# Mutating a nanobody against an ArsR family regulator

The target is an ArsR family transcriptional regulator from Gammaproteobacteria: MVATTHSLTDETNSVNREAVIQLLKAMANEHRLSILCSLRDGEVAVSELSRTLPLSQSALSQHLAWLRGQKLVTTRRQAQCIYYRLCDDKVSRIIQLLNQLYCEPEHGDASA

The starting binder is a nanobody (VHH): EVQLVESGGGLVQAGGSLRLSCVASGITLSRFYVAWYRQPPGNERDWVATISRSGTNYADSVKGRFTVSRDNAKNTLYLQMNSLEPEDTATYYCWDNFGNIWGQGTLVTVSS

Predicted structure:
């Protein structure tokens, strides 16, 4: 067994619960969910998000700032362009699960 | 099978109108973000309009001429296209943001 497991389970449980709550809060908004869905397949320029989403630039900026603060998205700058991407695959995996639960699964599908 | 099926395309004179439909089968269209895109011959797919629960947004080139709407009971997305111009010639696609599902497209040709 690992000899240095002291206190990790208490800190890990507390951090994990807070992270789960914040992830669910982020996704419980139609605009933030749609932003996250737009990023599932790779990075997207902020100008493209602003152009296509039915949000004011200030509302989009507020949602993106919130998502950055929760470490759900990150940015990359190239010249004058800022690109957003998901920090990891947790969000995309949750979106995939939600699609499977609300849509008929395509592979290994038990429903007809 | 899970799919989106566009219809209503065809040949129309400049100044005319068409109504496109997008019917989902095998899934329920997202109530959050659904959109119309178009691909002019020899060009990239370009965004046309988005509808969400909180509002709509349109590309500048179609604002005032096109109207997107949704009938959740019929699981159908609509695009009413008025005052059509030759530059509107394209294959029109519907897209469900949450499911990341595209239709196969319906061709609209606007003659002068």
């Amino acid at each position: 067994m690992v000899a240095t497991t002291h206190s990790l389970t208490d800190e890990t449980n507390s951090v994990n619960r807070e992270a789960v709550i914040q992830l669910l809060k982020a996704m419980a908004n139609e605009h933030r969910l749609s932003i996250l869905c737009s990023l599932r397949d790779g990075e997207v320029a902020v100008s493209e998000l602003s152009r296509t989403l039915p949000l004011s630039q200030s509302a989009l900026s507020q949602h993106l700032a919130w998502l950055r603060g929760q470490k759900l998205v990150t940015t990359r700058r190239q010249a004058q362009c800022i690109y957003y991407r998901l920090c990891d695959d947790k969000v995309s995996r949750i979106i995939q699960l939600l699609n499977q639960l609300y849509c008929e699964p395509e592979h290994g599908d038990a429903s007809a | 099978e899970v799919q989106l099926v566009e219809s209503g395309g065809g040949l129309v004179q400049a100044g005319g109108s068409l109504r496109l439909s997008c019917v989902a089968s095998g899934i329920t269209l997202s109530r959050f973000y659904v959109a119309w895109y178009r691909q002019p011959p020899g060009n990239e797919r370009d965004w046309v309009a988005t509808i969400s629960r909180s509002g709509t947004n349109y590309a500048d080139s179609v604002k005032g001429r096109f109207t997107v709407s949704r009938d959740n009971a019929k699981n159908t997305l609509y695009l009413q296209m008025n005052s059509l111009e030759p530059e509107d010639t394209a294959t029109y696609y519907c897209w469900d943001n949450f499911g990341n599902i595209w239709g196969q497209g319906t061709l609209v040709t606007v003659s002068s």

Residues are numbered sequentially along each chain, not by an antibody scheme. Every structure and every judgment about binding here comes from computation rather than measurement.

The site spans three stretches of the target: a helix bearing Glu30, His31, Leu33, Ser34, Cys37, Ser38 and Arg40, followed by Asp41; a helix end and loop from Ser50 to Leu55; and a helix bearing Ile95, Leu98, Asn99, Tyr102 and Cys103. The binder's CDR1 meets the first two, its CDR2 and framework Trp47 lie mainly along the second, and its CDR3 reaches the first and third.

Each step mutates the incumbent, the best design so far, and is compared with it.

## Step 1: Thr50Ile + Ser52Tyr + Phe98Leu

Predicted affinity falls sharply. The binder's Thr50 in CDR2 hydrogen-bonds to the backbone of target Thr52, which an isoleucine side chain cannot do. Tyrosine adds bulk at the lightly engaged Ser52, and leucine removes the CDR3 ring resting on target Leu33 and Leu98. The variant has no reliable binding geometry, and no single mutation can be blamed.

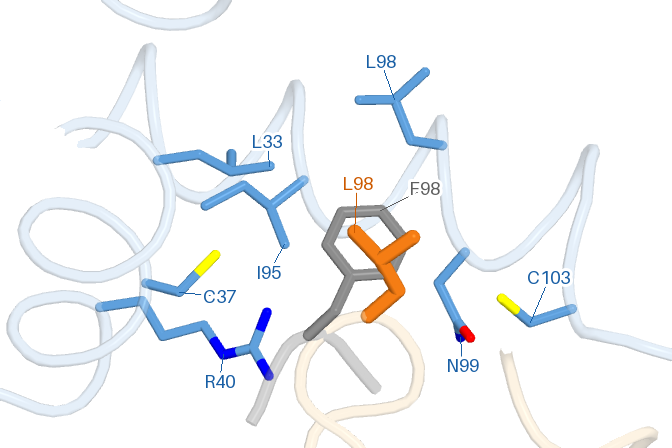
Phe98Leu near target Leu33, Arg40 and Leu98, with the old side chain gray, the new one orange and target residues blue. Throughout, dashed lines are the polar contacts of just the one model drawn; the description keeps to bonds found in a majority of the models.

## Step 2: Tyr33His + Phe98Trp + Asn100Val

This variant is a far poorer predicted binder, and the model cannot place it with confidence. The binder's Tyr33 lies against target Glu30, His31, Ser34, Leu53 and Pro54, and hydrogen-bonds to His31; histidine has less reach. Tryptophan enlarges the ring at 98, while valine cannot keep Asn100's hydrogen bond to target Asp41. Any of these could contribute.

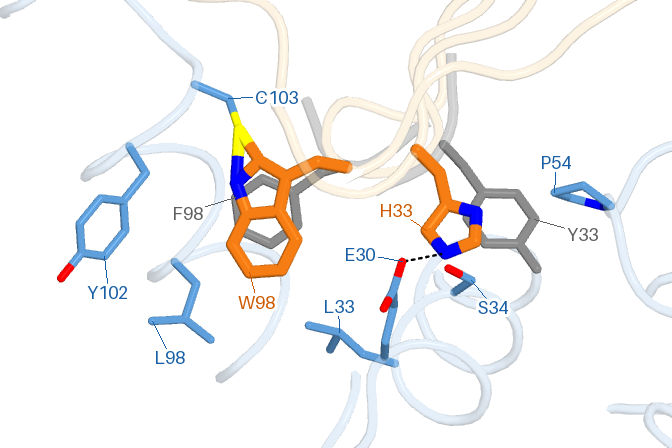
Phe98Trp and Tyr33His with target Leu33, Ser34, Pro54 and Leu98.

## Step 3: Phe32Val + Gly55Ala + Asn57Glu

The trio is expected to hurt binding badly. The binder's Phe32 and Gly55 only graze the target, but Asn57 in CDR2 hydrogen-bonds to the backbone of target Arg51 and Leu53. Glutamate cannot donate such bonds, a possible cause, though no trustworthy complex emerges to check.

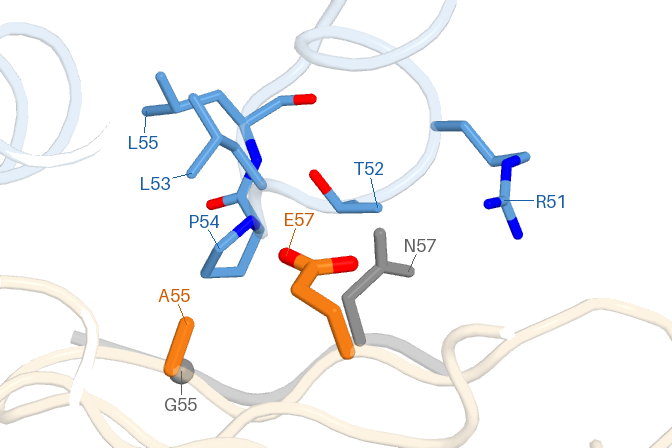
Asn57Glu and Gly55Ala, overlaid on the earlier design's pose, beside target Arg51 to Leu55.

## Step 4: Asn97Gln

Predicted affinity decreases steeply. In CDR3, Asn97 sits against target Ser34, hydrogen-bonds to Ser38 and bonds through its backbone to Arg40. Glutamine carries the same amide one carbon farther out, which may not fit in this version of the loop. Its placement is too uncertain to say more.

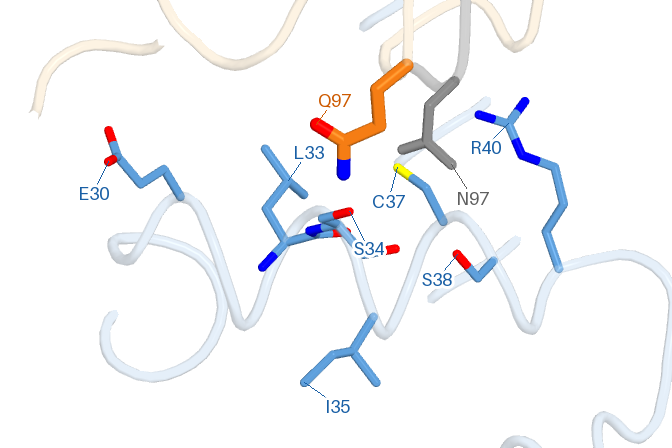
Asn97Gln among target Ser34, Cys37, Ser38 and Arg40.

## Step 5: Asn97Thr

Threonine is predicted to diminish binding greatly. It is polar but shorter than asparagine and branched near the backbone, so it may fail to reach target Ser38. Again the complex is uncertain, and the binder keeps Asn97.

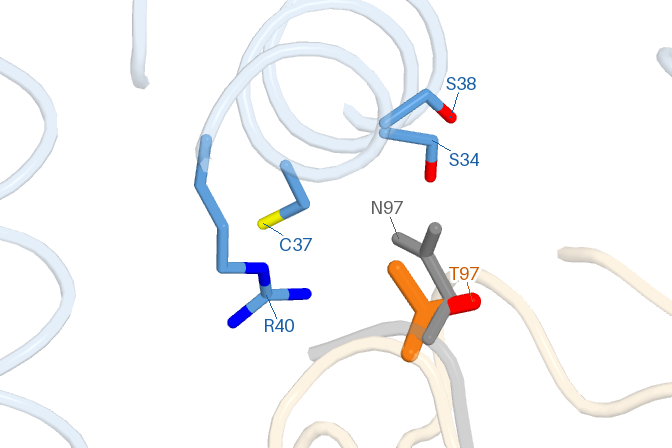
Asn97Thr, superimposed on the earlier design's pose, with target Ser34, Ser38 and Arg40.

## Step 6: Gly26Glu + Phe32Trp + Thr56Asn

Predicted affinity drops a long way, and no dependable arrangement is found. The binder's Gly26 has no lasting contact, while Phe32 and Thr56 merely brush target Leu33 and Pro54, respectively. These contacts do not explain the loss; altered loop shape is one possibility.

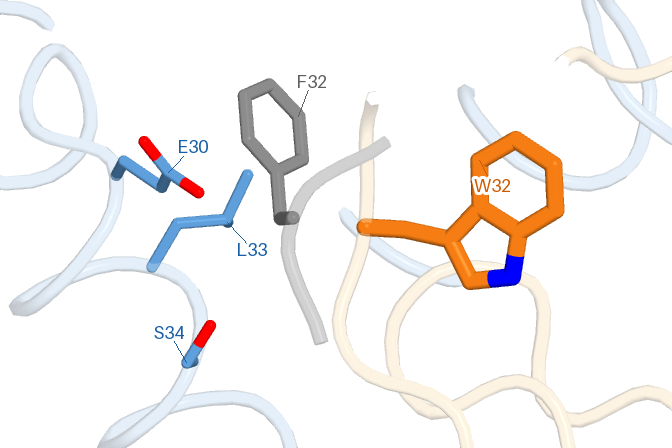
Phe32Trp next to target Glu30, Leu33 and Ser34.

## Step 7: Gly55Asp

Predicted affinity rises, and this variant becomes the incumbent. Position 55 in CDR2 only skims target Pro54 before and after, and the binder's Ser54 actually loses its hydrogen bond to target His31. The contacts therefore leave the gain unexplained. Aspartate may suit this turn of the loop or its exposure to water.

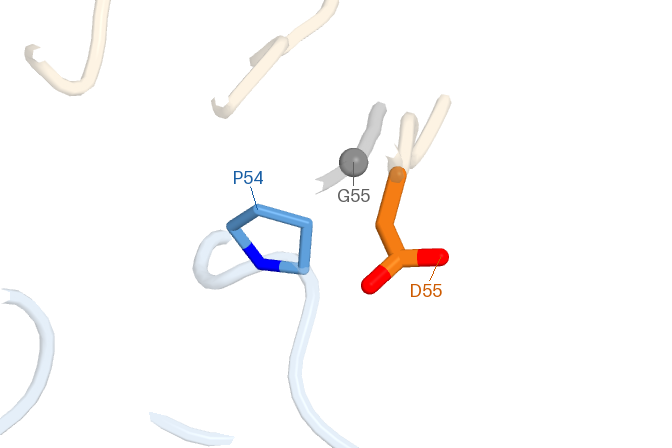
Gly55Asp beside target Pro54.

## Step 8: Phe32Arg + Asn57Asp + Phe98Leu

The result is a much poorer predicted binder, with no credible docked structure. Arginine brings charge to the edge of the interface, aspartate removes the donor that bonds to the backbone of target Arg51, and leucine shrinks a side chain nestled among target Leu33, Cys37, Leu98 and Cys103. Their effects cannot be separated.

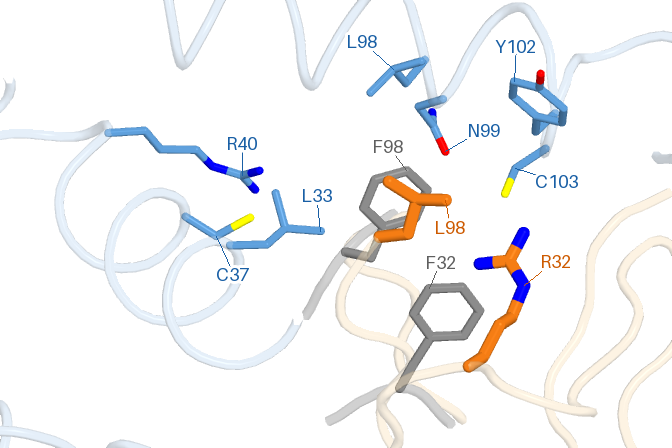
Phe98Leu and Phe32Arg with target Leu33, Cys37, Leu98 and Cys103.

## Step 9: Tyr33Asp + Thr50Leu + Ser52Leu

Together these are expected to hurt severely. The binder gives up Tyr33's broad ring and Thr50's hydroxyl, both of which engage the target around Pro54, and gains bulk at 52. Aspartate would also bring negative charge near target Glu30. These remain inferences, since the model settles on no position for the binder.

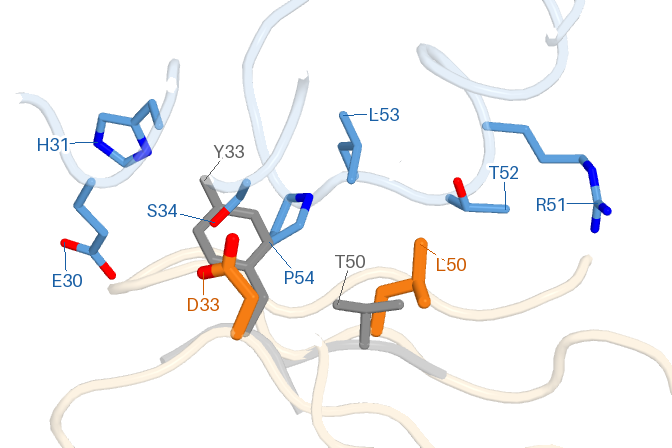
Tyr33Asp and Thr50Leu, placed on the earlier design's pose, near target His31, Thr52 and Pro54.

## Step 10: Asn57Arg

Arginine is predicted to boost binding, and it joins Asp55 in the incumbent. Asparagine bonded to the backbone of target Arg51 and leaned on Pro54. Arginine bonds to the backbone of target Ser50, Leu53 and Leu55, and lies along both Leu53 and Pro54. Helix ends often expose carbonyl oxygens, so a long, positive side chain with several donors plausibly suits this spot.

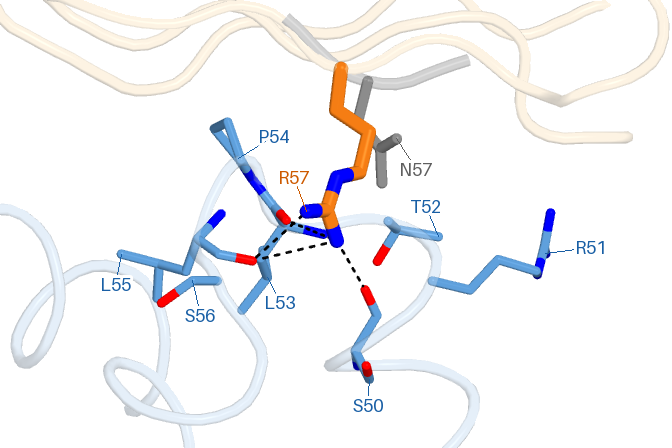
Asn57Arg along target Ser50 to Ser56.

## Step 11: Ile27Asn + Ser52Gly + Arg57Asn

Predicted affinity decreases. The new Asn27 in CDR1 gains a hydrogen bond to the backbone of target Tyr102, while Gly52 loses a faint contact with target Glu30. Asn57 returns to bonding the backbone of target Arg51 and Leu53. Step 10 suggests that losing arginine contributes, although the other mutations may matter too.

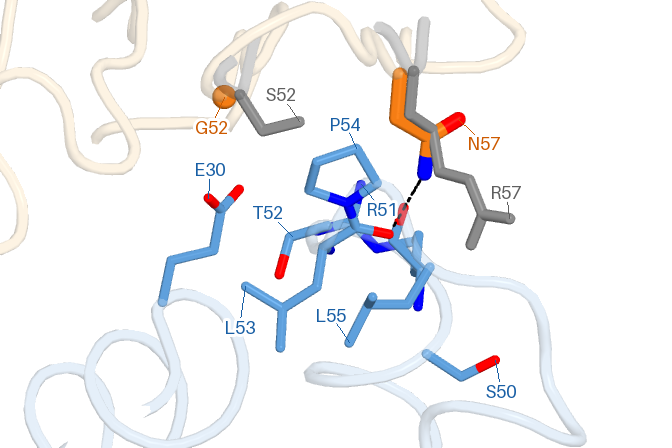
Arg57Asn and Ser52Gly with target Glu30 and Ser50 to Leu55.

## Step 12: Tyr33Val + Asn97Leu + Phe98Leu

Predicted affinity falls heavily. The binder's Val33 retains only a slight touch on target Ser34 from tyrosine's wide footprint. Leu97 reaches target Cys37 but loses the hydrogen bond to Ser38. Leucine at 98 keeps its backbone bonds and its contact with target Cys103, yet leaves target Leu33 and Leu98. The combined loss of aromatic packing and polar bonds is a likely explanation.

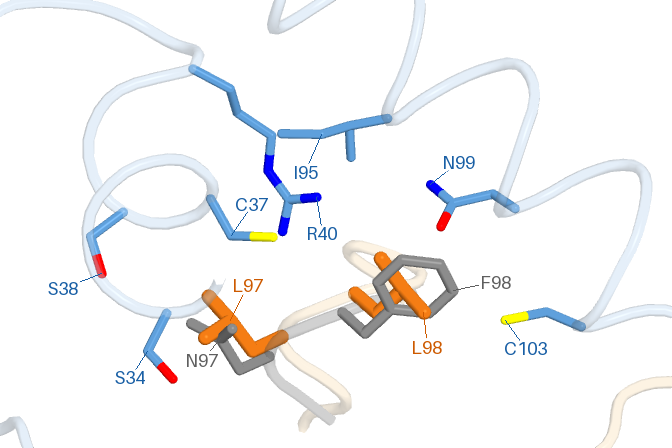
Phe98Leu and Asn97Leu near target Ser34, Cys37, Ser38 and Cys103.

## Step 13: Asp55Leu

Leucine makes a poorer predicted binder. The incumbent's Asp55 now rests against target Pro54, and leucine does the same. The contacts offer no explanation, but a nonpolar side chain may be ill suited to this peripheral position.

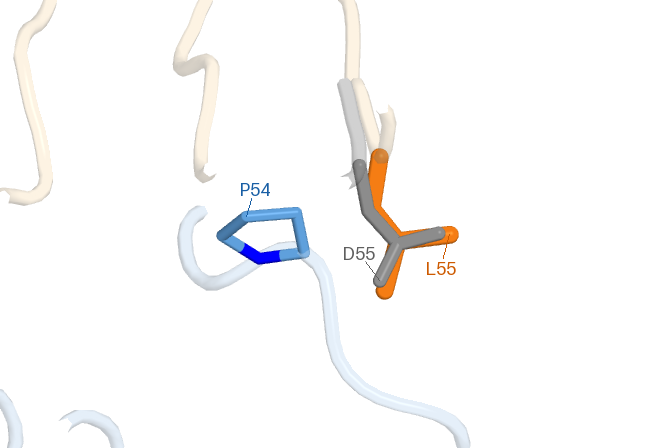
Asp55Leu against target Pro54.

## Step 14: Thr56Phe

Predicted affinity is essentially unchanged, and the incumbent stands. Both side chains at this CDR2 position make only glancing contact with target Pro54, so the added ring apparently finds little to cover.

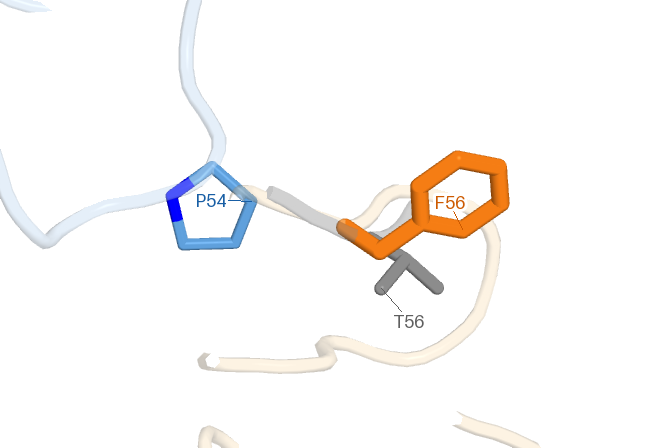
Thr56Phe near target Pro54.

## Step 15: Ser52Asn

This mutation is expected neither to help nor to hurt appreciably, and is not kept. The binder's serine lightly touches target Glu30 and Pro54, whereas asparagine hydrogen-bonds to Glu30. The new bond may simply replace bonds to water, for little net gain.

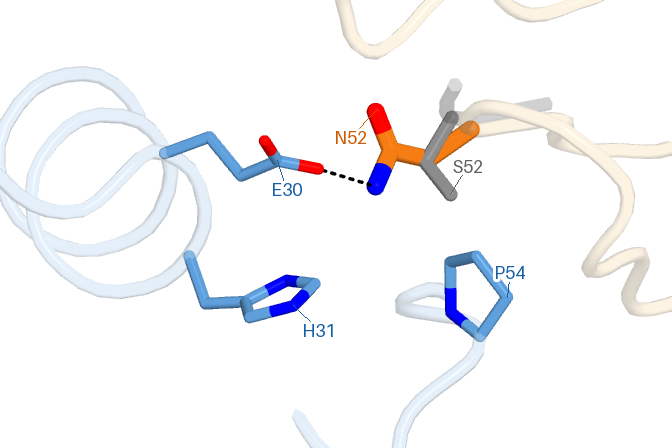
Ser52Asn with target Glu30, His31 and Pro54.

## Step 16: Asp55Met

Methionine is predicted to diminish binding. It extends the contact from target Pro54 to target Leu55, while the binder's Ser52 gains packing on Pro54 and Arg57 on target Thr52. More contact does not bring a better prediction. As with leucine, the loss of aspartate's charge or turn preference may be responsible.

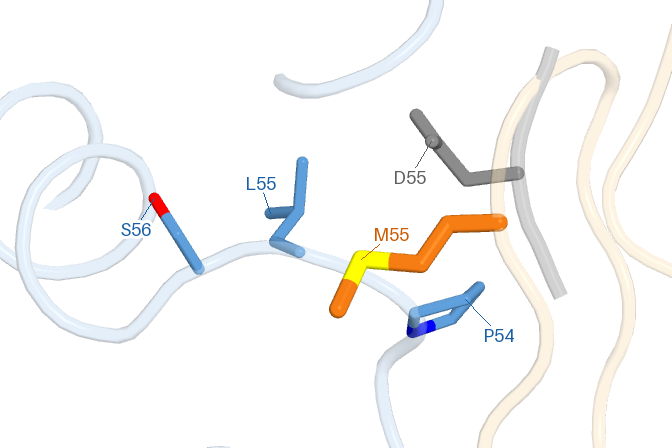
Asp55Met beside target Pro54, Leu55 and Ser56.

## Step 17: Val34Met + Asn97Gln + Gly99Phe

Predicted affinity increases, and all three mutations enter the incumbent. Glycine at 99 hardly reached the target, whereas phenylalanine covers target Asn99, Tyr102 and Cys103. Gln97 keeps the bonds to target Ser38 and Arg40, adds bonds to the side chain and backbone of Ser34, and contacts Cys37. The binder's Phe98 also gains target Ile95, while Met34 makes no sustained contact.

Asn97Gln alone lowered predicted affinity sharply in step 4, so its effect seems to depend on the surrounding sequence, which now differs in all three CDRs. None of the three mutations can take sole credit.

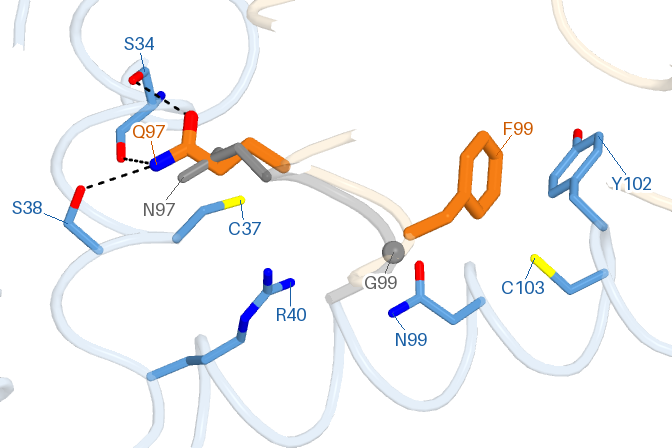
Asn97Gln and Gly99Phe with target Ser34, Ser38, Asn99, Tyr102 and Cys103.

## Step 18: Tyr33Trp

Tryptophan gives a far poorer predicted binder. It still lies on target His31, Ser34, Leu53 and Pro54, and adds Leu55, but loses the Glu30 contact and the hydrogen bond to His31. The binder's Asp55 also comes away from target Pro54. The site appears to favor tyrosine's shape and hydroxyl over a larger ring.

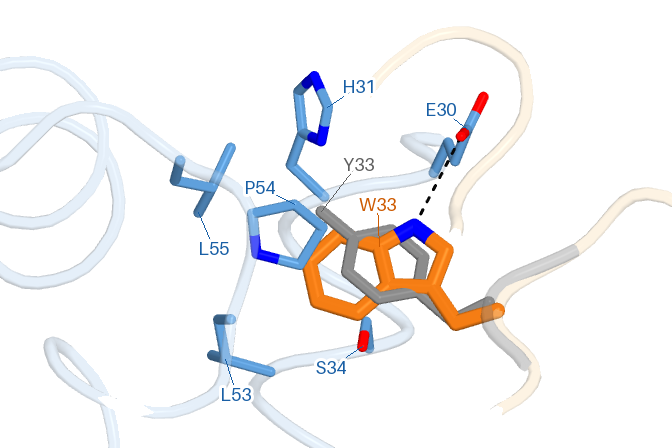
Tyr33Trp among target Glu30, His31, Ser34 and Leu53 to Leu55.

## Step 19: Phe98Trp

Predicted affinity falls. Tryptophan keeps phenylalanine's contacts with target Leu33, Ile95 and Leu98 and adds packing and a hydrogen bond at target Asn99. The binder's Phe32 gains target Cys37, and its Asn100 bonds to Asp41. However, its Tyr33 loses packing on target His31 and its Phe99 leaves Tyr102, suggesting that the larger ring displaces useful contacts elsewhere.

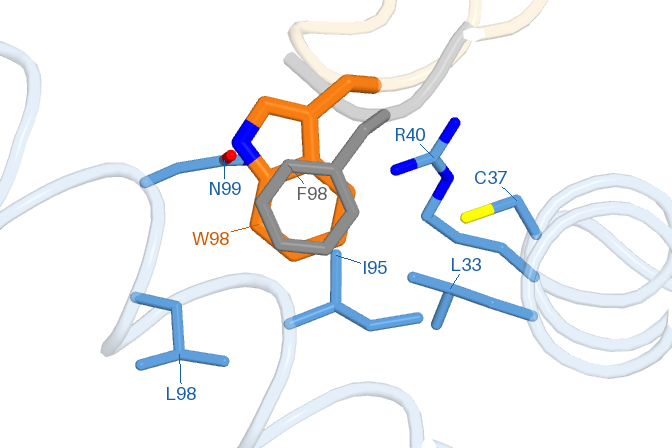
Phe98Trp with target Leu33, Ile95, Leu98 and Asn99.

## The resulting design

The best design comes from step 17 and carries Val34Met + Gly55Asp + Asn57Arg + Asn97Gln + Gly99Phe. It is a far better predicted binder than the start, with a confidently modelled interface.

Its sequence is: EVQLVESGGGLVQAGGSLRLSCVASGITLSRFYMAWYRQPPGNERDWVATISRSDTRYADSVKGRFTVSRDNAKNTLYLQMNSLEPEDTATYYCWDQFFNIWGQGTLVTVSS

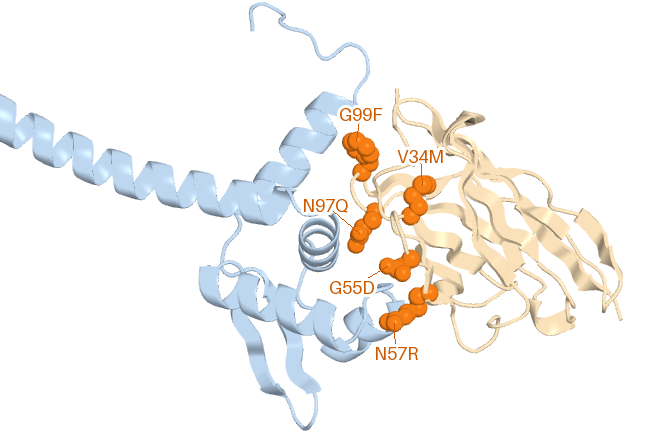
The whole final complex, with the target pale blue, the binder pale orange and side chains that differ from the start as orange spheres.

## What this target wants from a binder

The predictions favor aromatic side chains of the right size: binder Tyr33 between target His31 and Pro54, Phe98 against target Leu33, Ile95 and Leu98, and, as part of a joint change, Phe99 over target Tyr102 and Cys103. Tryptophan at 33 or 98 lowers predicted affinity. Smaller residues there also fare badly, though only tested in combinations.

Around target Ser50 to Leu55, the predictions favor hydrogen-bond donors to the backbone, notably binder Arg57 alongside the retained Thr50. Every variant with an acid at 57 or a nonpolar residue at 50 fares poorly, again in combinations. The unmutated binder Trp47 covers target Arg51 and Thr52, and binder Arg53 forms a salt bridge with target Glu30.

Facing target Ser34 and Ser38, binder position 97 appears to need an amide, with glutamine favored only in the later sequence context. At binder position 55, aspartate is preferred to glycine, leucine or methionine, while Ser52Asn and Thr56Phe make little difference. Extra bulk or extra contacts alone are no guide to higher predicted affinity.